# Fitting a minibinder to a bacterial DNA glycosylase

An arginine projects from a surface loop of a bacterial 8-oxoguanine DNA glycosylase/AP lyase, with a tyrosine and a proline following it along the chain. This loop is the center of the site addressed by an 88-residue helical minibinder.

Target sequence: MNNPLHCVKRQDIHLTLETIRVVHAERRVQIKRRLDEFSAIWKSGSNDLLWEEMVYCFFTGGCSAKMGLKAVAASRHLLQNGSREELTQSLLGVHRYPNARSGYVVASREILREQCDFDIRKALAANNDFHGRRDWLVKEIKGLGYKEASHFLRNIGFRGYAILDKHVLRCMAELRLIEDPKPPSTRLRYLNTEALLKQFAISYDLDFDELDLVLWSIKTGEILK

Starting binder: SDELDAVLAGLPREEAIDLIMERAIGLLRESMDDPEAEAVLRRNLARVERLGRQPGNTPQDRAMIEEAKEELKALIREVRERQAARAA

The predicted pose of the binder on its target:
């Protein structure tokens, strides 16, 4: 005998706090190692490495992390001085949007040279404001929306930025933190959704940046950057 | 082909766009100099344009459709330029 509430429950809710705690414990070593890698980039990474991490985020915008990794590997030798045409060629068959993403690389490289003499570390360090730092990236760097800027900041060692991609948003909907896993369409909606996930982490004594990796891995099976 | 169009009709918008772009880009990697390369790209551009005319596109769907359209148009220009240079 099937209870209608039981059917709705199975369709609407597949993620529980217990599942999060089990996956977190199971992948604790991988999660800690990945976060340490991010922290090490901020501690001692070169501006070239910070740039490469930013480009990785251009390549994952609207695309998979695996596609982004392959795309960085294919284009790495061109990121500093490659023409748009050379970059596009390197991404053919590797990335779904080789021309558009090459445009982000060239445009952003020029902006960083003009505005901070390519000293990305200094530019980010000078902005101690959590919101201002991300807002600057979104405003000035073509190819970085709020999700991509948050992703970049996390990958280079900043803490507390939510990466509200489709996987994390689906987890939030299954946890009943949001009604619909739609990407936030405005700055205010991004901040409000981020706050909901932070409140969930606080309420259950979960490290926020570890939680991001756990949720993503529940949907993908992997711990990636 | 009619088979691809049938598969696309059954997919969520994001997955349909991804499949269209993967097929267009994959063929281009192997055969940018193929005399059919531009025609393949234009067929896939038409597919993306049809998705854009369908009801029910979210703002995110519309943004993805516009990005796909602009990418395919740019690749068409590159193929035409490359093939014109080879004919010279």
């Amino acid at each position: 005998m099937n209870n209608p509430l039981h059917c709705v429950k199975r369709q609407d809710i597949h993620l529980t706090l217990e599942t999060i705690r089990v996956v977190h414990a199971e992948r604790r070593v991988q999660i800690k190692r990945r976060l340490d890698e991010f922290s090490a980039i901020w501690k001692s990474g070169s501006n070239d490495l910070l740039w490469e991490e930013m480009v990785y985020c251009f390549f994952t915008g609207g695309c998979s992390a695996k596609m982004g990794l392959k795309a960085v590997a294919a284009s790495r030798h061109l990121l500093q001085n490659g023409s748009r045409e050379e970059l596009t060629q390197s991404l053919l068959g590797v990335h779904r949007y080789p021309n558009a993403r090459s445009g982000y690389v060239v445009a952003s490289r020029e902006i960083l040279r003009e505005q901070c003499d390519f000293d990305i570390r200094k530019a980010l360090a000078a902005n101690n404001d959590f919101h201002g730092r991300r807002d600057w990236l979104v405003k000035e760097i073509k190819g970085l929306g709020y999700k991509e800027a948050s992703h970049f900041l996390r990958n280079i060692g900043f803490r507390g930025y939510a990466i509200l991609d489709k996987h994390v948003l689906r987890c939030m909907a299954e946890l009943r933190l949001i009604e619909d896993p739609k990407p936030p369409s405005t700055r205010l909606r991004y901040l409000n959704t981020e706050a909901l996930l932070k409140q969930f982490a606080i309420s259950y004594d979960l490290d926020f940046d570890e939680l991001d990796l756990v949720l993503w891995s529940i949907k993908t099976g992997e711990i990636l950057k | 082909s009619d088979e691809l169009d049938a598969v696309l009709a059954g997919l969520p918008r994001e997955e349909a766009i991804d499949l269209i772009m993967e097929r267009a880009i994959g063929l281009l990697r192997e055969s940018m100099d193929d005399p059919e390369a531009e025609a393949v790209l234009r067929r896939n551009l038409a597919r993306v344009e049809r998705l854009g005319r369908q009801p029910g596109n979210t703002p995110q769907d519309r943004a993805m459709i516009e990005e796909a359209k602009e990418e395919l148009k740019a690749l068409i220009r590159e193929v035409r330029e490359r093939q014109a240079a080879r004919a010279a």

All structures and binding effects here are model predictions, and experiments might show something different. Each mutant is compared with the parent sequence, meaning the best design up to that point. Replacements are always in the binder.

At the start, the binder's helix 2 lies along the target's L92, G93 and R96, with E14 reaching target K166. Helix 4 meets the target stretch from Y97 to R101, as well as P183.

## Around the arginine loop

What does A74Q do at the edge of helix 4? The mutant scores about level with the parent sequence, which is kept. Glutamine rests against target N99, as alanine did. Binder E78 gains a hydrogen bond to N99, while D18 loses its packing against target R96. The extra length seems to be accommodated without net benefit.

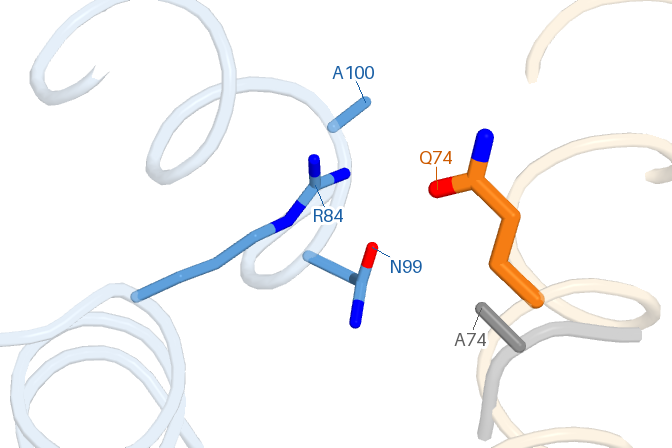
A74Q beside target R84, N99 and A100, with the old side chain in gray, the new one in orange and target residues in blue. Here and below, any dashes link polar atoms that lie close in one sampled model; only those that persist from model to model count as bonds in the text.

How does D18W fare on helix 2? It is heavily disfavored by the calculation. The aspartate lies against target R96 and forms a salt bridge with it, whereas the tryptophan mutant cannot be placed reliably on the target. Tryptophan can stack with arginine, but here it probably fails to make up for the missing negative charge.

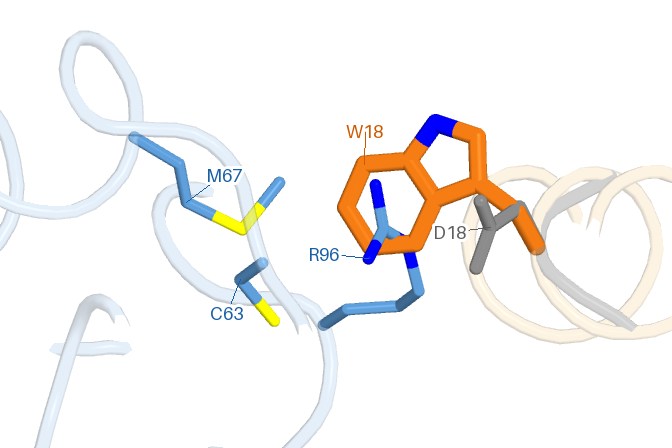
D18W laid onto the parent's pose, near target C63, M67 and R96.

What happens with I25R/R29E? The pair scores far below the parent sequence. Binder I25 had nestled among target L92, R96 and P98, and R29 had touched L92 and hydrogen-bonded to the G93 backbone. No trustworthy binding arrangement emerges for the mutant. A charge in that largely nonpolar niche could be costly, as could losing R29's hydrogen bond donor, and the two effects cannot be separated.

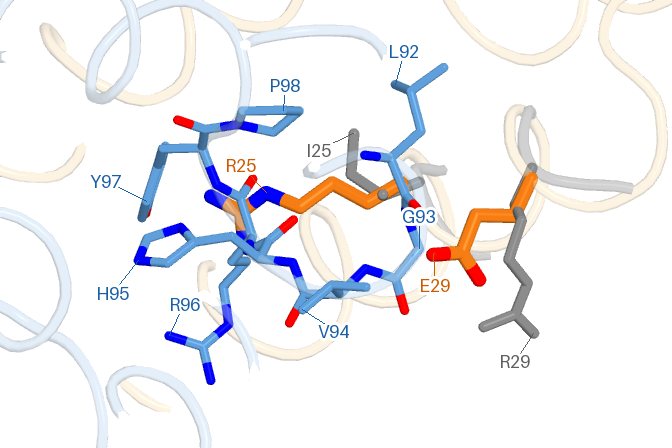
I25R/R29E superposed on the parent's pose, along the target loop from L92 to P98.

And E71Y, in helix 4? It underperforms severely in silico. The glutamate sits against target Y97, P98 and N99 and hydrogen-bonds to the backbone of N99 and A100. With tyrosine, the model finds no dependable placement. Exposed backbone NH groups at the start of a helix suit a carboxylate, which likely explains why an aromatic ring is a poor substitute.

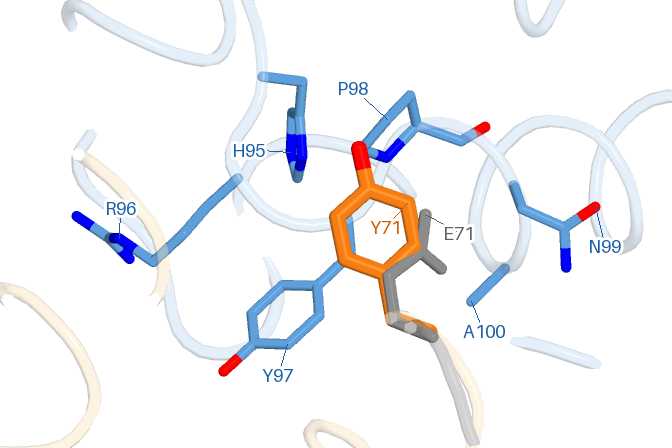
E71Y overlaid on the parent's pose, facing target H95 through A100.

## From the P183 patch to the central loop

What comes of Q60Y? The mutant is far superior by the score and becomes the parent sequence. Glutamine touched only target P183. Tyrosine lies against both P183 and K166 and hydrogen-bonds to the P181 backbone. A ring with a hydroxyl tip plausibly suits this patch because it covers proline and lysine carbons while reaching a backbone partner. Elsewhere, binder E14 gains a salt bridge to target R96 and the M64 backbone bonds to target Y97, although helix 2 gives up some packing.

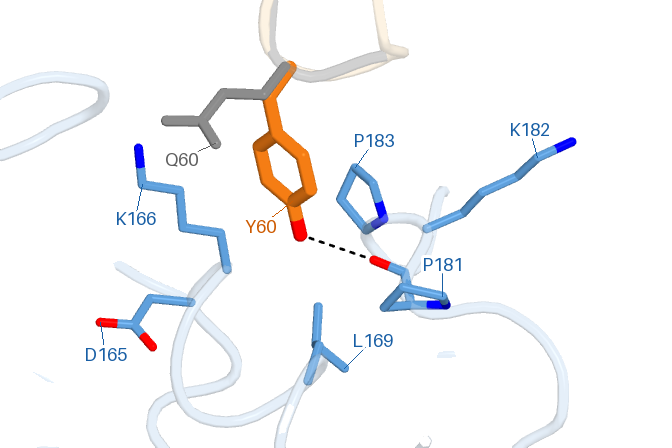
Q60Y with the old binder laid onto the new pose, near target K166, L169, P181 and P183.

Where does E22D/M64R land? It scores below the parent sequence. Binder E22 had no stable partner, while D22 forms a salt bridge with target R96. R64 only grazes target G62 and Y97, without the backbone hydrogen bond of M64. The binder moves, and E14 loses its salt bridges to target R96 and K166. The new ion pair apparently does not repay these losses, though neither replacement is isolated here.

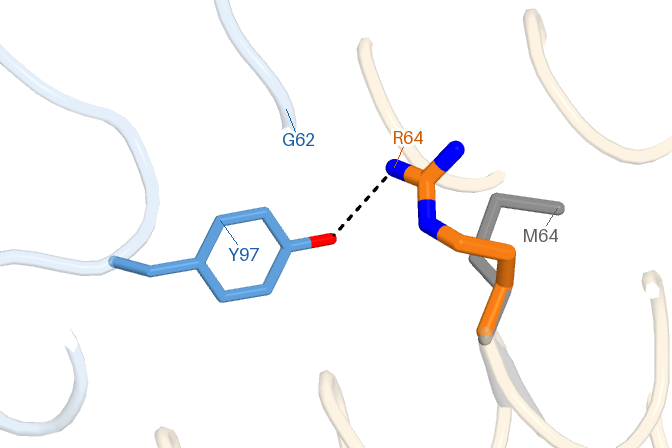
M64R near target G62 and Y97, with the old binder placed on the new pose.

Does I25V alter the prediction? The score is essentially unchanged, so the parent sequence stays. Isoleucine touches target L92 and P98, and the shorter valine keeps only L92. This suggests that the contact with P98 is dispensable.

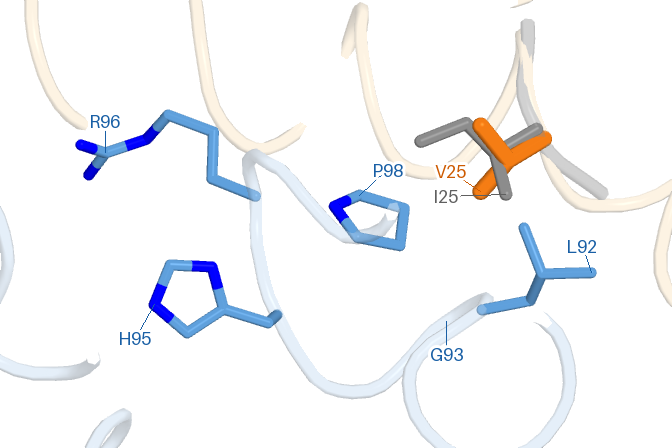
I25V beside target L92, G93, H95, R96 and P98.

What is the effect of D18A? The calculation strongly disfavors it. Alanine merely brushes target R96, where aspartate made a salt bridge. Binder E14 also loses its bridge to R96, and the M64 backbone its bond to target Y97. Since both a small and a large neutral residue do badly at position 18, the charge is probably what counts.

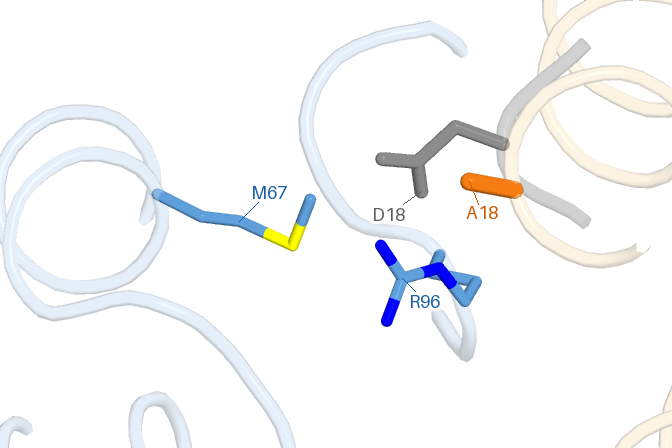
D18A next to target M67 and R96.

## Helix 4 along Y97 to R101

How does E71L compare? It is greatly inferior by the score. Leucine is close to glutamate in size, but cannot hydrogen-bond to the backbone of target N99 and A100, and the complex is no longer predicted with confidence. Filling the space seems insufficient.

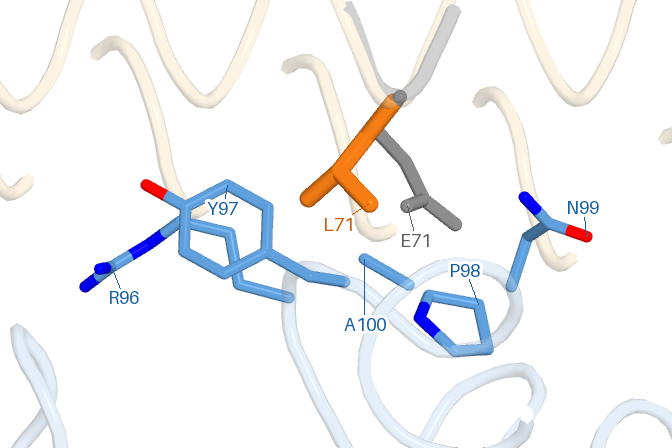
E71L set onto the parent's pose, opposite target R96 through A100.

What about I25V/M64R? This mutant scores well below the parent sequence, a large drop. V25 retains target P98 but leaves L92, and R64 skims target G62 and Y97 without the former backbone bond. As the binder repositions, E14 parts from target R96, Y60 from K166 and E71 from P98. Because I25V alone was neutral, suspicion falls on M64R.

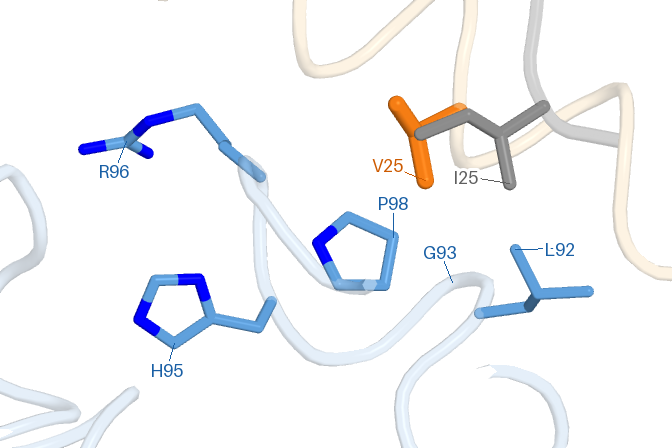
The I25V replacement with target L92, G93, H95, R96 and P98.

How is E71A/L75Y judged? It underperforms by a wide margin in silico. Alanine removes the group that bonded to the target's N99 and A100 backbone, and tyrosine replaces a leucine that only lightly met N99. The mutant's placement is too uncertain to show what the tyrosine contributes.

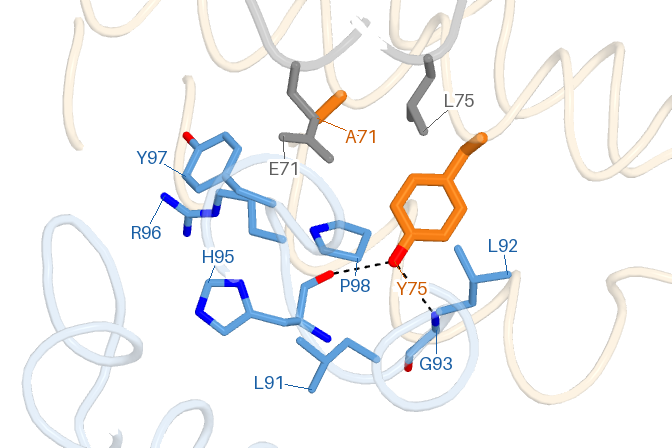
E71A/L75Y with target L91, L92, G93 and H95 through P98.

What does E71A do by itself? It too scores far below the parent sequence. No credible placement is found, so this replacement is enough to account for the previous result. Aromatic, aliphatic and small side chains all fare badly at position 71, pointing to a need for glutamate's hydrogen bonds to the target backbone.

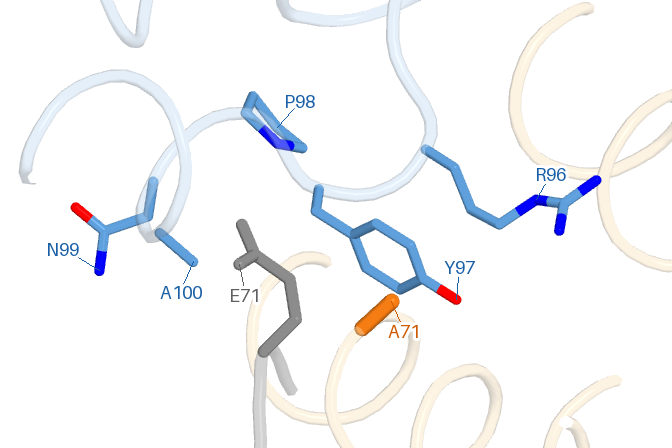
E71A facing target R96 through A100.

What follows from I20V/E67P? The pair is sharply disfavored by the calculation. Binder position 20 has no lasting target contact with either side chain. P67 still touches target Y97 but lacks glutamate's salt bridge to R101, and proline may also distort helix 4. These are plausible causes, though an internal effect of I20V cannot be excluded.

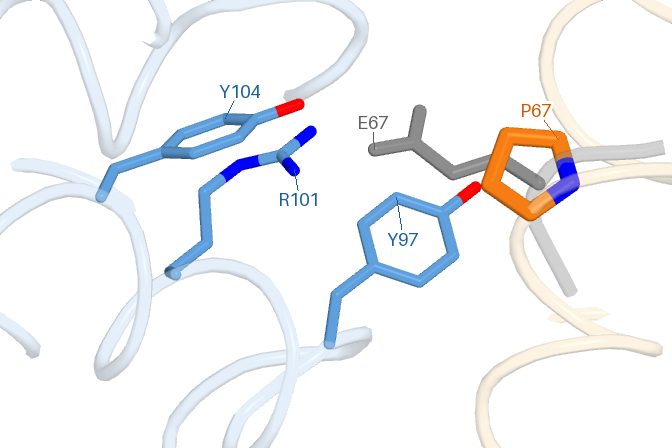
E67P near target Y97, R101 and Y104.

How does Y60H/E67D turn out? It is much inferior by the score. H60 leaves the target's K166, P181 and P183 and only faintly meets G62, K147 and E148. D67 keeps its contact with target Y97 and its bridge to R101, adding packing against A100 and a hydrogen bond to Y104. The binder sits differently, and E14 loses its bridges to target R96 and K166. Loss of the tyrosine is the likelier cause, although the shorter acid could also help pull the binder out of place.

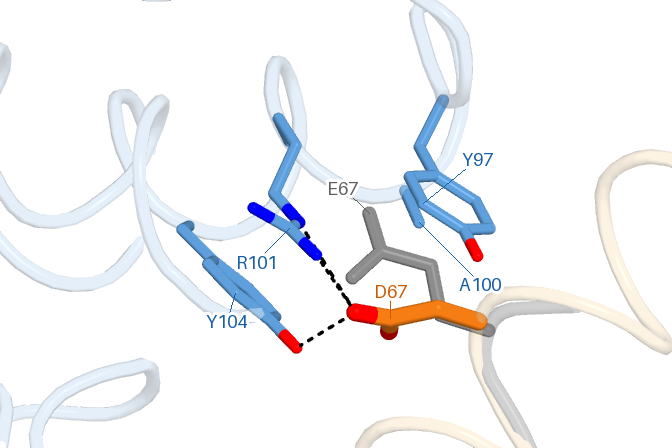
E67D among target Y97, A100, R101 and Y104, with the old binder overlaid on the new pose.

## Helix 2 and its neighbors

What is the result of I25V/M32P? The mutant greatly outperforms the parent sequence in silico and takes its place. V25 keeps target L92 and releases P98. In the loop after helix 2, M32 had no persistent contact, and P32 just reaches target Q89. Binder L28 gains packing against target L92, while R29 loses a hydrogen bond to that residue's backbone. These small changes do not readily explain the gain. Since I25V alone was neutral, proline may help by stiffening the loop, but it is not tested without the valine.

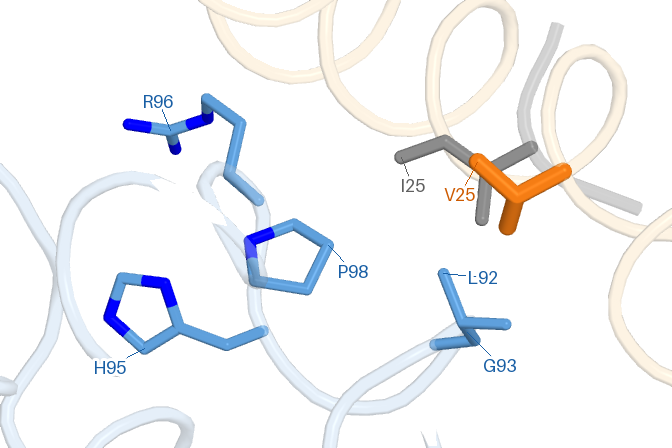
I25V against target L92, G93, H95, R96 and P98.

What does E22D/A39G bring? It scores far below the new parent sequence. D22 again bridges to target R96, which E22 did not engage, and position 39 stays away from the target. The binder's seating changes, costing E14 its bridge to target R96, Y60 its contact with K166 and the R29 backbone its bond to Q89. D22 may compete for the arginine, and glycine may loosen helix 3, but their shares are unknown.

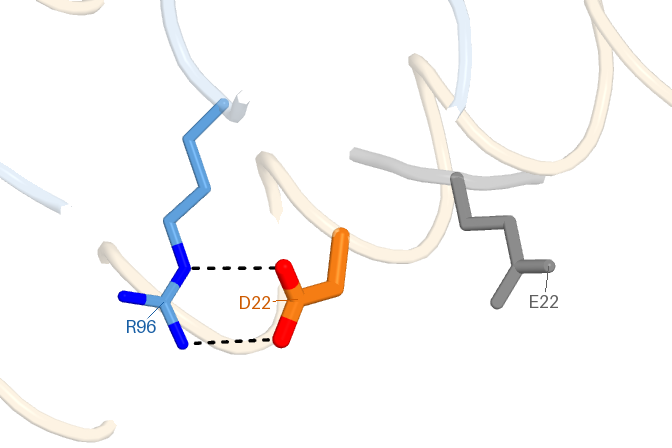
E22D beside target R96.

Does L4F/A24V register in the prediction? Yes, it is disfavored by the calculation. Neither position holds a regular target contact before or after. Even so, the binder shifts: V25 and L28 leave target L92, and E22 bridges to target R96 as E14 lets go. The larger side chains may alter the binder's internal packing, though the contacts do not establish this.

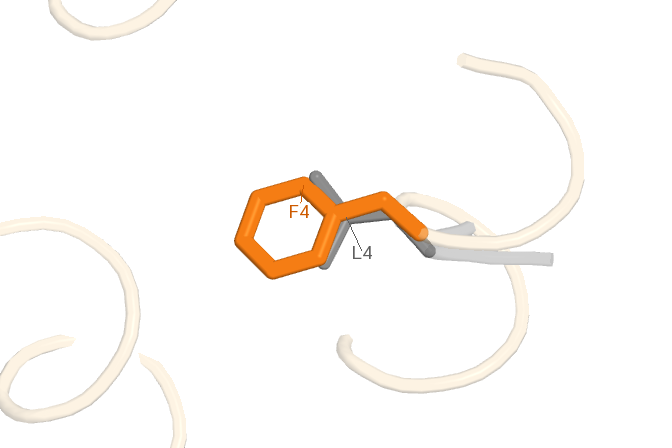
L4F with the old binder laid onto the new pose and no target residue close enough to draw.

And M64R on its own? It underperforms badly in silico. In this parent, methionine leans on target R96 and its backbone bonds to Y97. Arginine makes a hydrogen bond to Y97 but gives up the R96 contact. The binder is displaced, E14 loses its bridge to R96, and R29 separates from target Q89 and L92. A positive charge beside R96 is a likely liability, consistent with every mutant carrying M64R.

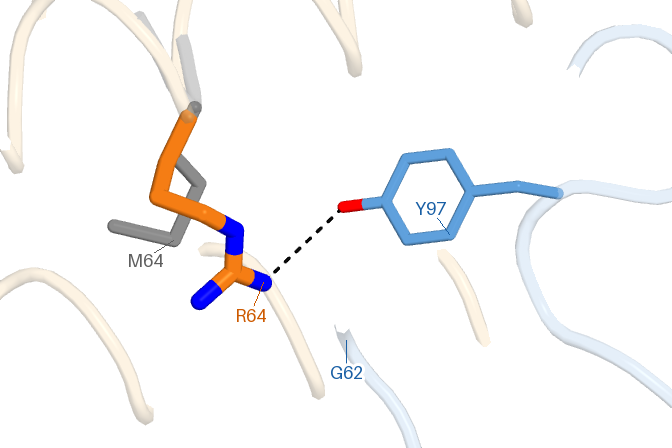
M64R by target G62 and Y97, with the old binder superposed on the new pose.

## The whole interface

The best design carries I25V/M32P/Q60Y. It scores far above the starting binder, and its interface is predicted with confidence.

Final binder: SDELDAVLAGLPREEAIDLIMERAVGLLRESPDDPEAEAVLRRNLARVERLGRQPGNTPYDRAMIEEAKEELKALIREVRERQAARAA

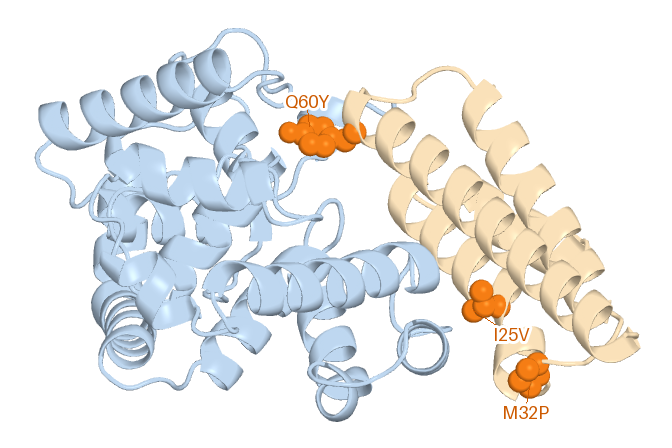
The final complex, with the target in pale blue, the binder in pale orange and side chains that differ from the start as orange spheres.

The predictions favor acidic side chains at the heart of this interface. Binder E71 meets the backbone of target N99 and A100, and D18 pairs with target R96. Every neutral substitute tried at either position is heavily penalized. Binder E14 spans target R96 and K166, and E67 pairs with R101, though neither is tested alone.

Around these charges, the calculation prefers tyrosine at binder position 60 for the target's K166, P181 and P183, and methionine over arginine at 64, beside target R96. Target L92 is covered by binder L28, R29 and a branched nonpolar residue at 25. Proline at 32 is favored in combination with V25.

The modelled results argue against removing the acids at 18 and 71 or placing a positive charge at 64. More tentatively, they warn against a charge at 25, proline or glycine within the helices, and extra bulk away from the interface. An added salt bridge is no guarantee either: mutants in which position 22 pairs with target R96 while E14 releases it all score below their parents.